# Antibody Fv edits against the ribosome assembly protein YhbY

The starting design was an antibody Fv that sat, mainly through its heavy-chain loops, against two helices of YhbY, an RNA-binding protein from Betaproteobacteria. All structures and binding outcomes here were predicted in silico, not measured.

Target: MPLTAAQRKSLKARAHALQPVVLIGGNGLTEAVLKEIDASLKAHELIKVHVAGEDKQTRELLQAEICGQVSAEPVQAIGRMLVIYREKPASGTQGSKASSRRRTPRQTKRSFQGHE

Starting design: VH: QVQLVQSGGEVKKPGASVKVSCKASGYSISAYRTSWVRQAPGQGLEWMGWILAFLDKTNYEQKFQGRVTMTTDTSTGTAYMELRSLTSDDTAVYYCARLVYVAAGYVAIAIMDVWGQGTTVTVSS VL: DIQLTQSPDSLAVSLGERATINCKSSQSLLNSQNQKNALAWYQQKPGQPPKLLIYWASTRASGVPDRFSGSGSGTDFTLTISSLQAEDVAVYYCQQVYTLPWTFGGGTKVDIK

Folding the sequences together gives this model.
Amino acid sequence: MPLTAAQRKSLKARAHALQPVVLIGGNGLTEAVLKEIDASLKAHELIKVHVAGEDKQTRELLQAEICGQVSAEPVQAIGRMLVIYREKPASGTQGSKASSRRRTPRQTKRSFQGHE
Amino acid sequence: QVQLVQSGGEVKKPGASVKVSCKASGYSISAYRTSWVRQAPGQGLEWMGWILAFLDKTNYEQKFQGRVTMTTDTSTGTAYMELRSLTSDDTAVYYCARLVYVAAGYVAIAIMDVWGQGTTVTVSS
Amino acid sequence: DIQLTQSPDSLAVSLGERATINCKSSQSLLNSQNQKNALAWYQQKPGQPPKLLIYWASTRASGVPDRFSGSGSGTDFTLTISSLQAEDVAVYYCQQVYTLPWTFGGGTKVDIK
């Protein structure tokens, strides 16, 4: 499910004190950057990503692409900061994550239609 | 610029396999989903699946599950689609396409913004 | 699976005249969060791969001439070419991107009359 307005407001408040954990520089979205974003979301759920040198429109497009690639929800885009959220899967009682099902990826309609 | 170049056409016998390559230039192929779509002669478009290499994820349309394998070689920037146990119904042009996301508000959809030129696979006895 | 039905299967239109292509979905493509429809349109000229024309049902892709427009909502969608040009001879496909598996309409062939 996409974030509700109330959820987004709560996450924005939590994000205010956060420091950026990922920098996107002149090389843009690379595999290394996306792996770092994925790992940071696994560790923190709510992260700030700093984007150097782009205008507002480009930063918003970049946020949509990042969120699509890592199945995260957009929270805020302000200044050079992109705030994104991905809820950790609950710890499995059988000791495995649902994301290990590659043939049948999680169906999600949060902020994205027709993708997994 | 962003470009996808596919391998040349192939003629196969029923029961054989085919592996089509799709080389990306101008972007990191591992960072984007690559979609595969086919088109039988005189017919419409049929989505086969996608691969996202940096997360080691694939999604295959149910009709192809068990017969298709999609892979990526990051060192060469090349995606591959292998289709096994071919029949004459698999005669088609096979396309690769890059998936990108376009937002409207807080929601985004995937679109296929760049396509390869297509690879004709003919399956005949 | 979401089925898309295009009509007509083919049409012939005089140069400079309007072409109208319909696409009907077996279920609504409307996203309740943004009130936009998860539908795309593609053009495929003879011997070429498909080319994206329209996404979100009515947004033109970069470089697409403004004679192409998309409209509709829910289950009923239309692609309109306001003044047909010779280079518009092609097959046109709608695609739903609402849920996997992504599916295409059967296509509408547009020819010059």

Binder residues carry H: for the heavy chain or L: for the light chain, and unprefixed residues belong to the target. Numbering is sequential along each chain, without an antibody numbering scheme.

In CDR-H1, H:Ser30 lay against Glu31, H:Tyr32 against Glu65, and H:Arg33 hydrogen-bonded to the Gly68 backbone. H:Phe54 of CDR-H2 covered Glu31, Leu34, Gln69 and Val70. From CDR-H3, H:Tyr101 met Glu65 and Gly68, while H:Tyr106 reached Arg8 and Pro74. L:Gln33 rested on Pro2.

## H:Leu52Pro

Engineered into the starting design, H:Leu52Pro greatly loosened predicted binding. The CDR-H2 leucine had only grazed Gln69, yet the variant could not be placed reliably on the target. Proline restricts the backbone and lacks an amide hydrogen, so it may have distorted the loop.

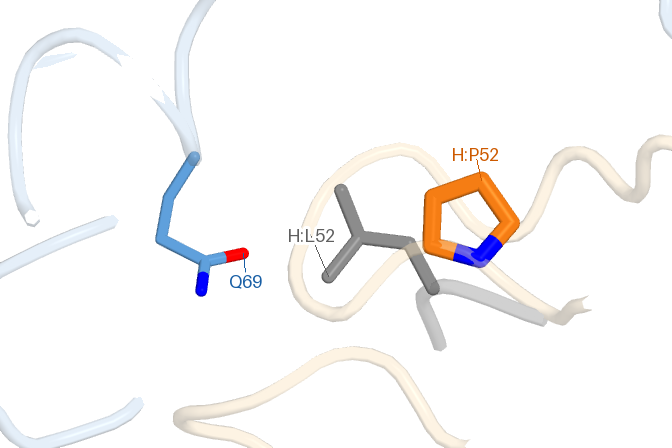
H:Leu52Pro near Gln69, overlaid on the earlier pose, with the old side chain gray, the new one orange and target residues blue. Only one of the repeated predictions is pictured each time, with dashes for its possible hydrogen bonds; some don't hold up in repeat predictions, and the text doesn't count them.

## H:Arg33Lys + H:Ala108Arg

The change was H:Arg33Lys + H:Ala108Arg, and the modelled hold on the target became tighter. H:Lys33 kept the hydrogen bond to the Gly68 backbone and added one from its own backbone to Gln69. In CDR-H3, H:Ala108 had made no lasting contact. The longer arginine lay along Cys67 and Gly68, bonded to the backbones of Cys67 and Ala72, and formed a salt bridge with Glu73.

The binder shifted, bringing H:Leu99 and H:Tyr101 to Gln69 as H:Phe54 left it. Neither edit could be credited alone, and the pair became the current lead.

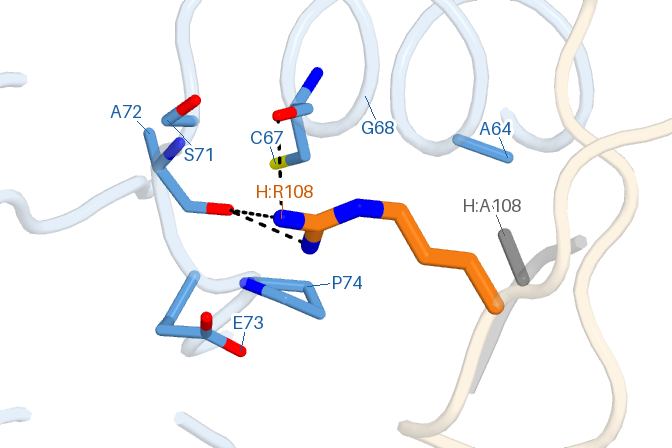
H:Ala108Arg beside Cys67, Gly68, Ala72 and Glu73.

## H:Phe54Asp + H:Ala103Leu

Against the current lead, H:Phe54Asp + H:Ala103Leu likely lost on binding by a wide margin. H:Phe54 had covered Glu31, Leu34, Lys35 and Val70, while H:Ala103 in CDR-H3 just brushed Ala64. No dependable complex emerged. Aspartate may have been ill suited to a partly hydrophobic patch beside an acidic residue, though the bulkier leucine could also have interfered.

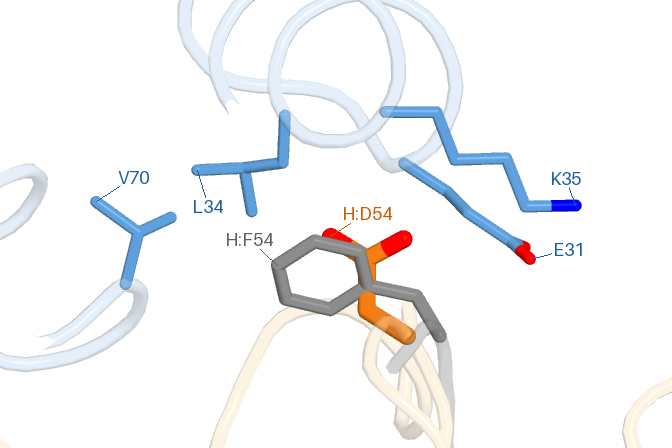
H:Phe54Asp overlaid on the earlier pose, with Glu31, Leu34, Lys35 and Val70.

## H:Tyr106Glu + H:Arg108Phe

For H:Tyr106Glu + H:Arg108Phe, the predicted binding call was much weaker than the current lead. In a shifted pose, H:Glu106 still touched Arg8, but it formed no salt bridge and lost the tyrosine's contact with Pro74. H:Phe108 lay against Cys67, Gly68, Pro74 and Phe112, without arginine's polar bonds. The new aromatic contacts apparently could not offset the combined losses.

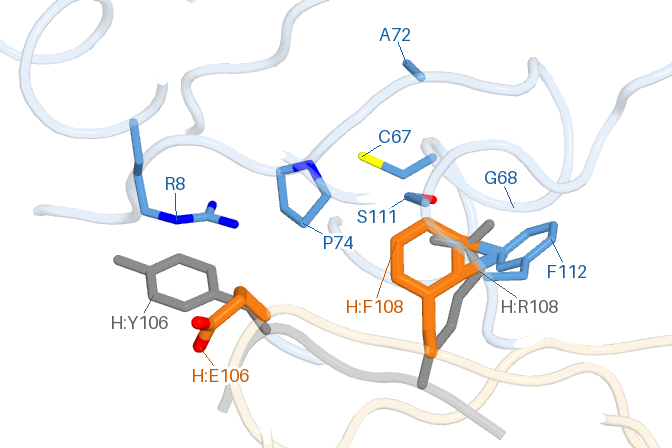
H:Tyr106Glu + H:Arg108Phe with Arg8, Cys67, Gly68, Pro74 and Phe112.

## H:Tyr101Glu + H:Arg108Ala

H:Tyr101Glu + H:Arg108Ala pushed computed binding sharply downward. H:Tyr101 had rested on Gly68 and Gln69, with its backbone bonded to Glu65, and H:Arg108 had gripped the end of the same helix. The variant's position was uncertain. Alanine at H:108 had been tolerated at the start, which cast suspicion on the glutamate, a negative charge in place of a ring near Glu65.

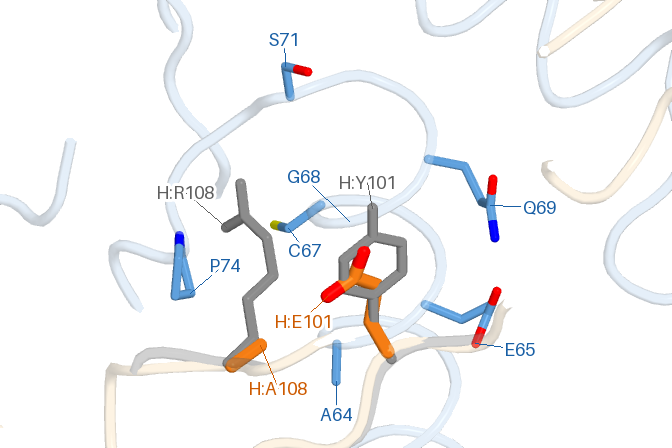
H:Tyr101Glu + H:Arg108Ala overlaid on the earlier pose, near Glu65, Cys67, Gly68 and Gln69.

## H:Ala31Leu + H:Arg108Leu

With H:Ala31Leu + H:Arg108Leu made, binding was expected to improve greatly. The CDR-H1 alanine had only skimmed Thr30, Glu31, Leu34 and Gln69, whereas leucine sat firmly against Thr30, Glu31 and Leu34. H:Leu108 gave up arginine's hydrogen bonds and salt bridge for nonpolar contact with Ala64 and Cys67. The pose moved, and H:Lys33 settled against Gln69.

Burying hydrophobic surface plausibly mattered more than exposed polar bonds, although the two leucines' contributions could not be separated. Both entered the current lead.

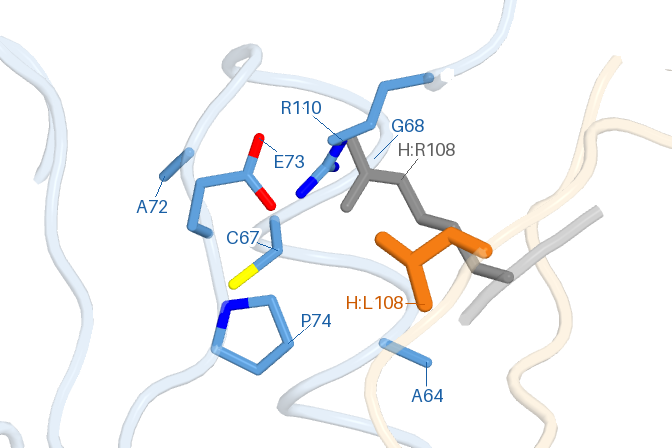
H:Arg108Leu with Ala64, Cys67, Ala72 and Glu73.

## H:Ala110Asn + L:Thr99Leu

Introduced into the current lead, H:Ala110Asn + L:Thr99Leu loosened modelled binding considerably. Neither original residue, in CDR-H3 and CDR-L3 respectively, had held a steady contact. Afterwards both reached the target's C-terminal tail, with H:Asn110 grazing Gln113 and L:Leu99 lying on Arg110.

The binder moved, and H:Lys33 lost its hold on Gly68 and Gln69. Gains elsewhere, including H:Val107 against Phe112, seemed a poor exchange for that anchor.

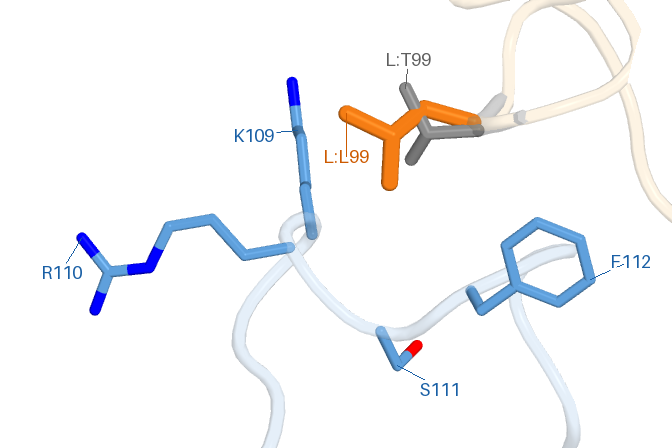
L:Thr99Leu beside Lys109, Arg110, Ser111 and Phe112, with the old binder overlaid on the new pose.

## H:Phe54Gly

The edit was H:Phe54Gly, and its predicted effect was a tighter hold. Glycine gave up the ring's contact with Val70 and only brushed Glu31, Leu34 and Lys35. Its neighbours closed in: H:Leu55 gained Leu34, H:Ser30 met Glu31, and H:Leu31 exchanged Glu31 for Leu29. Removing the ring, or freeing the backbone, probably let both loops seat better. The glycine was carried forward.

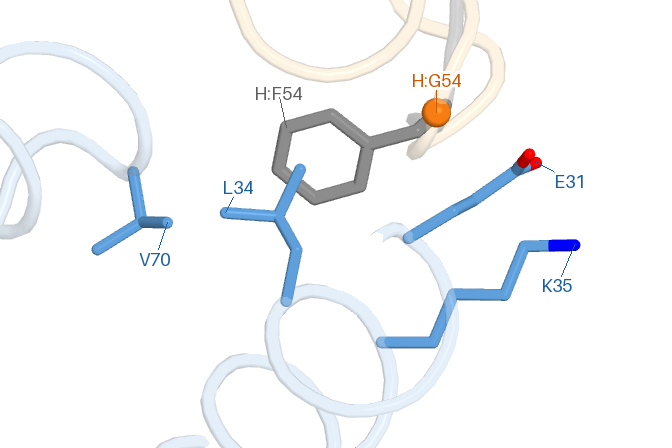
H:Phe54Gly facing Glu31, Leu34, Lys35 and Val70.

## H:Leu52Ile + H:Tyr101Leu

Compared with the current lead, H:Leu52Ile + H:Tyr101Leu likely lost heavily on binding. H:Leu52 had been in faint contact with Gln69, and H:Tyr101 had lain across Gly68 and Gln69. The variant found no trustworthy placement. A flat ring may suit the helix surface exposed by Gly68 better than leucine does, but isoleucine's branching near the backbone could also have disturbed CDR-H2.

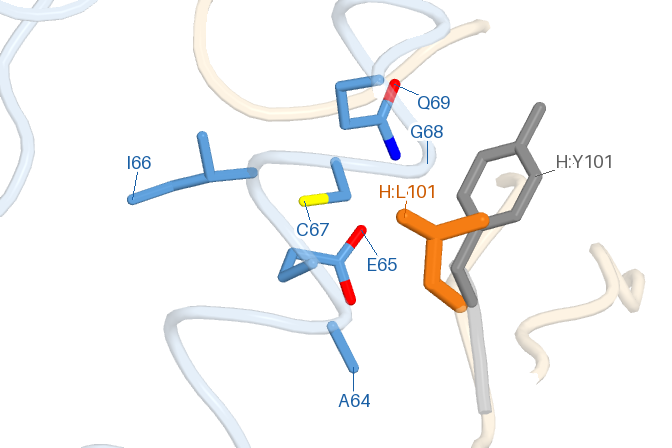
H:Tyr101Leu overlaid on the earlier pose, beside Glu65, Gly68 and Gln69.

## H:Leu99Arg + H:Tyr101Leu

H:Leu99Arg + H:Tyr101Leu was called much weaker than the current lead in predicted binding. H:Leu99, at the base of CDR-H3, had bonded to Gln69 through its backbone, and the variant's pose was unresolved. Arginine could in principle keep that bond, though its charge and length might unsettle the loop. The recurring loss of H:Tyr101 was suggestive, without isolating the cause.

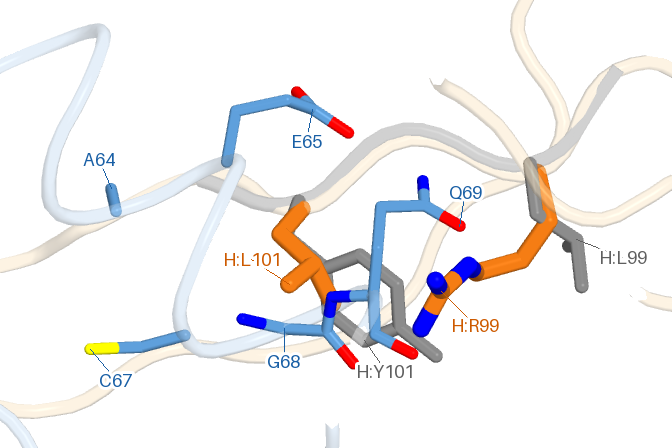
H:Leu99Arg + H:Tyr101Leu overlaid on the earlier pose, near Glu65, Gly68 and Gln69.

## H:Lys57Leu + H:Tyr106Pro

H:Lys57Leu + H:Tyr106Pro drove predicted binding steeply down. H:Lys57 in CDR-H2 had formed a salt bridge with Asp38, despite lying near the like-charged Arg86, and H:Tyr106 had spanned Arg8 and Pro74. No reliable pose remained. Leucine could not pair with Asp38, and proline removed the aromatic ring while constraining CDR-H3, so either might have been responsible.

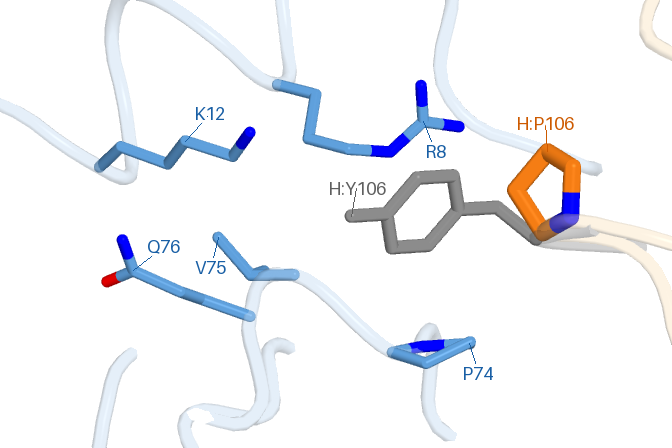
H:Tyr106Pro overlaid on the earlier pose, with Arg8, Lys12, Pro74 and Gln76.

## H:Tyr32Phe + H:Tyr101Phe

Making H:Tyr32Phe + H:Tyr101Phe would probably have compromised binding severely, by the prediction. H:Tyr32 had leaned on Glu65 and Gln69, with H:Tyr101 beside it on the same helix. Although both rings remained, the variant had no well-defined placement. The hydroxyls may have suited this polar surface, but neither had a clear hydrogen bond to the target, so the contacts did not explain the loss.

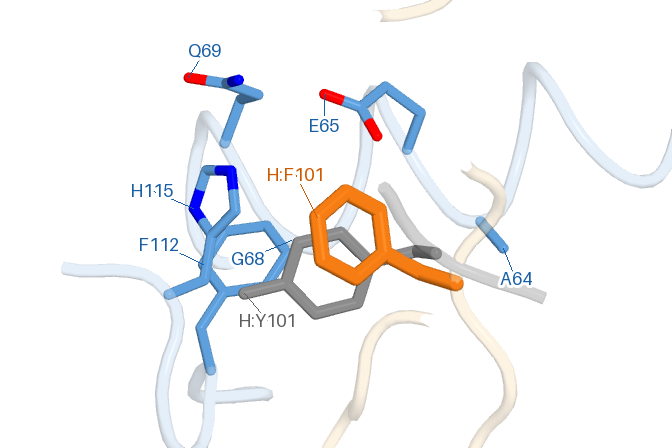
H:Tyr101Phe with Ala64, Glu65, Gly68, Gln69, Phe112 and His115.

## L:Gln33Ser

Built into the current lead, L:Gln33Ser markedly loosened computed binding. This CDR-L1 glutamine had only skimmed Pro2, Leu3 and Thr4 at the target's N-terminus, yet shortening it left the complex uncertain. Such light contacts did not account for so large an effect.

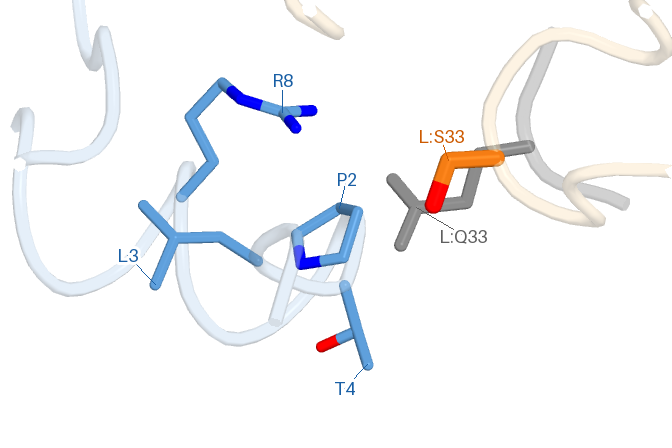
L:Gln33Ser overlaid on the earlier pose, near Pro2, Leu3, Thr4 and Arg8.

## H:Gly54Asn

The change was H:Gly54Asn, and the predicted hold became far looser. Glycine had sat lightly by Glu31, Leu34 and Lys35, while the asparagine variant could not be docked with confidence. Size alone seemed an unlikely cause, since phenylalanine had been accommodated earlier. A polar group beside Leu34, or lost backbone freedom, may have upset the closer fit.

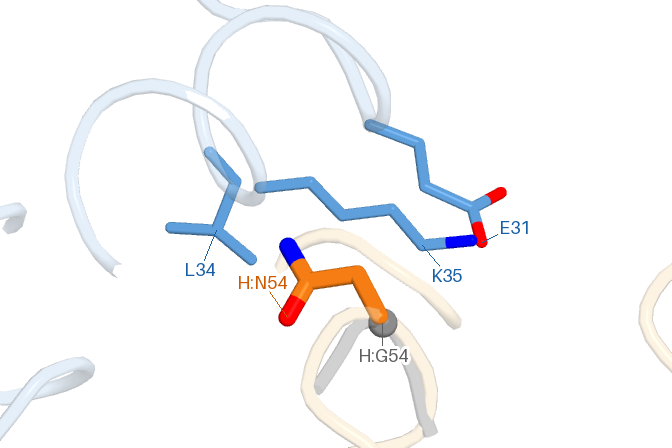
H:Gly54Asn overlaid on the earlier pose, facing Glu31, Leu34 and Lys35.

## H:Leu55Phe

Against the current lead, H:Leu55Phe likely lost badly on binding. The CDR-H2 leucine had nestled among Leu34, Lys35, Asp38 and Val70. Phenylalanine kept no consistent target contact, and the binder moved. The site seemed to need leucine's shape as well as its hydrophobicity, with too little room for a rigid ring.

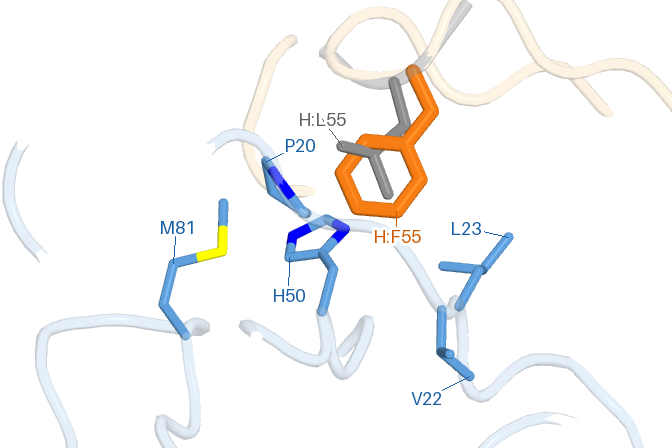
H:Leu55Phe with Pro20, Val22, Leu23, His50 and Met81, the old binder overlaid on the new pose.

## H:Gly54Arg

For H:Gly54Arg, the computed call was much weaker binding than the current lead. A long, charged side chain replaced glycine's light touch on Glu31, Leu34 and Lys35, and no credible pose resulted. Any attraction to Glu31 may have been outweighed by crowding or repulsion from Lys35. Like aspartate and asparagine, arginine also brought polarity close to Leu34.

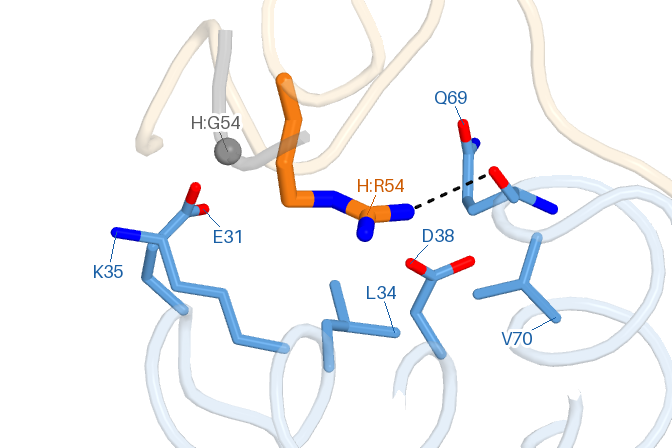
H:Gly54Arg overlaid on the earlier pose, with Glu31, Leu34, Lys35, Asp38 and Val70.

## The resulting design

The best design carried H:Ala31Leu + H:Arg33Lys + H:Phe54Gly + H:Ala108Leu. It was predicted to bind far better than the start, with a confidently modelled interface.

Final design: VH: QVQLVQSGGEVKKPGASVKVSCKASGYSISLYKTSWVRQAPGQGLEWMGWILAGLDKTNYEQKFQGRVTMTTDTSTGTAYMELRSLTSDDTAVYYCARLVYVAAGYVLIAIMDVWGQGTTVTVSS VL: DIQLTQSPDSLAVSLGERATINCKSSQSLLNSQNQKNALAWYQQKPGQPPKLLIYWASTRASGVPDRFSGSGSGTDFTLTISSLQAEDVAVYYCQQVYTLPWTFGGGTKVDIK

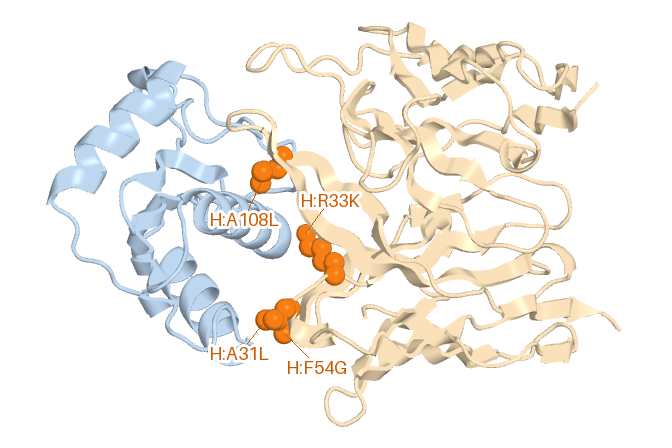
The whole final complex, with the target pale blue, the binder pale orange and side chains that differ from the start as orange spheres.

## What this target wants from a binder

The predictions favored leucines at three hydrophobic spots: H:31 against Leu29, Thr30 and Leu34, H:55 against Leu34 and Val70, and H:108 against Ala64 and Cys67. Glycine at H:54 appeared to let its neighbours approach the target.

Along the helix bearing Glu65, Gly68 and Gln69, they favored tyrosines at H:32 and H:101, lysine at H:33, and backbone hydrogen bonds from H:33, H:99 and H:101. At the edges, the best design kept H:Ser30 bonded to Glu31, H:Lys57 paired with Asp38, and H:Tyr106 across Arg8 and Pro74. Evidence for most of these residues came from paired edits or contacts alone.

The predictions disfavored polar or charged side chains at H:54, phenylalanine at H:55, proline at H:52 and serine at L:33. Every variant that replaced H:Tyr101 or H:Tyr106 also fared much worse, as did the one that traded H:Lys33's anchor for contacts with the target's tail.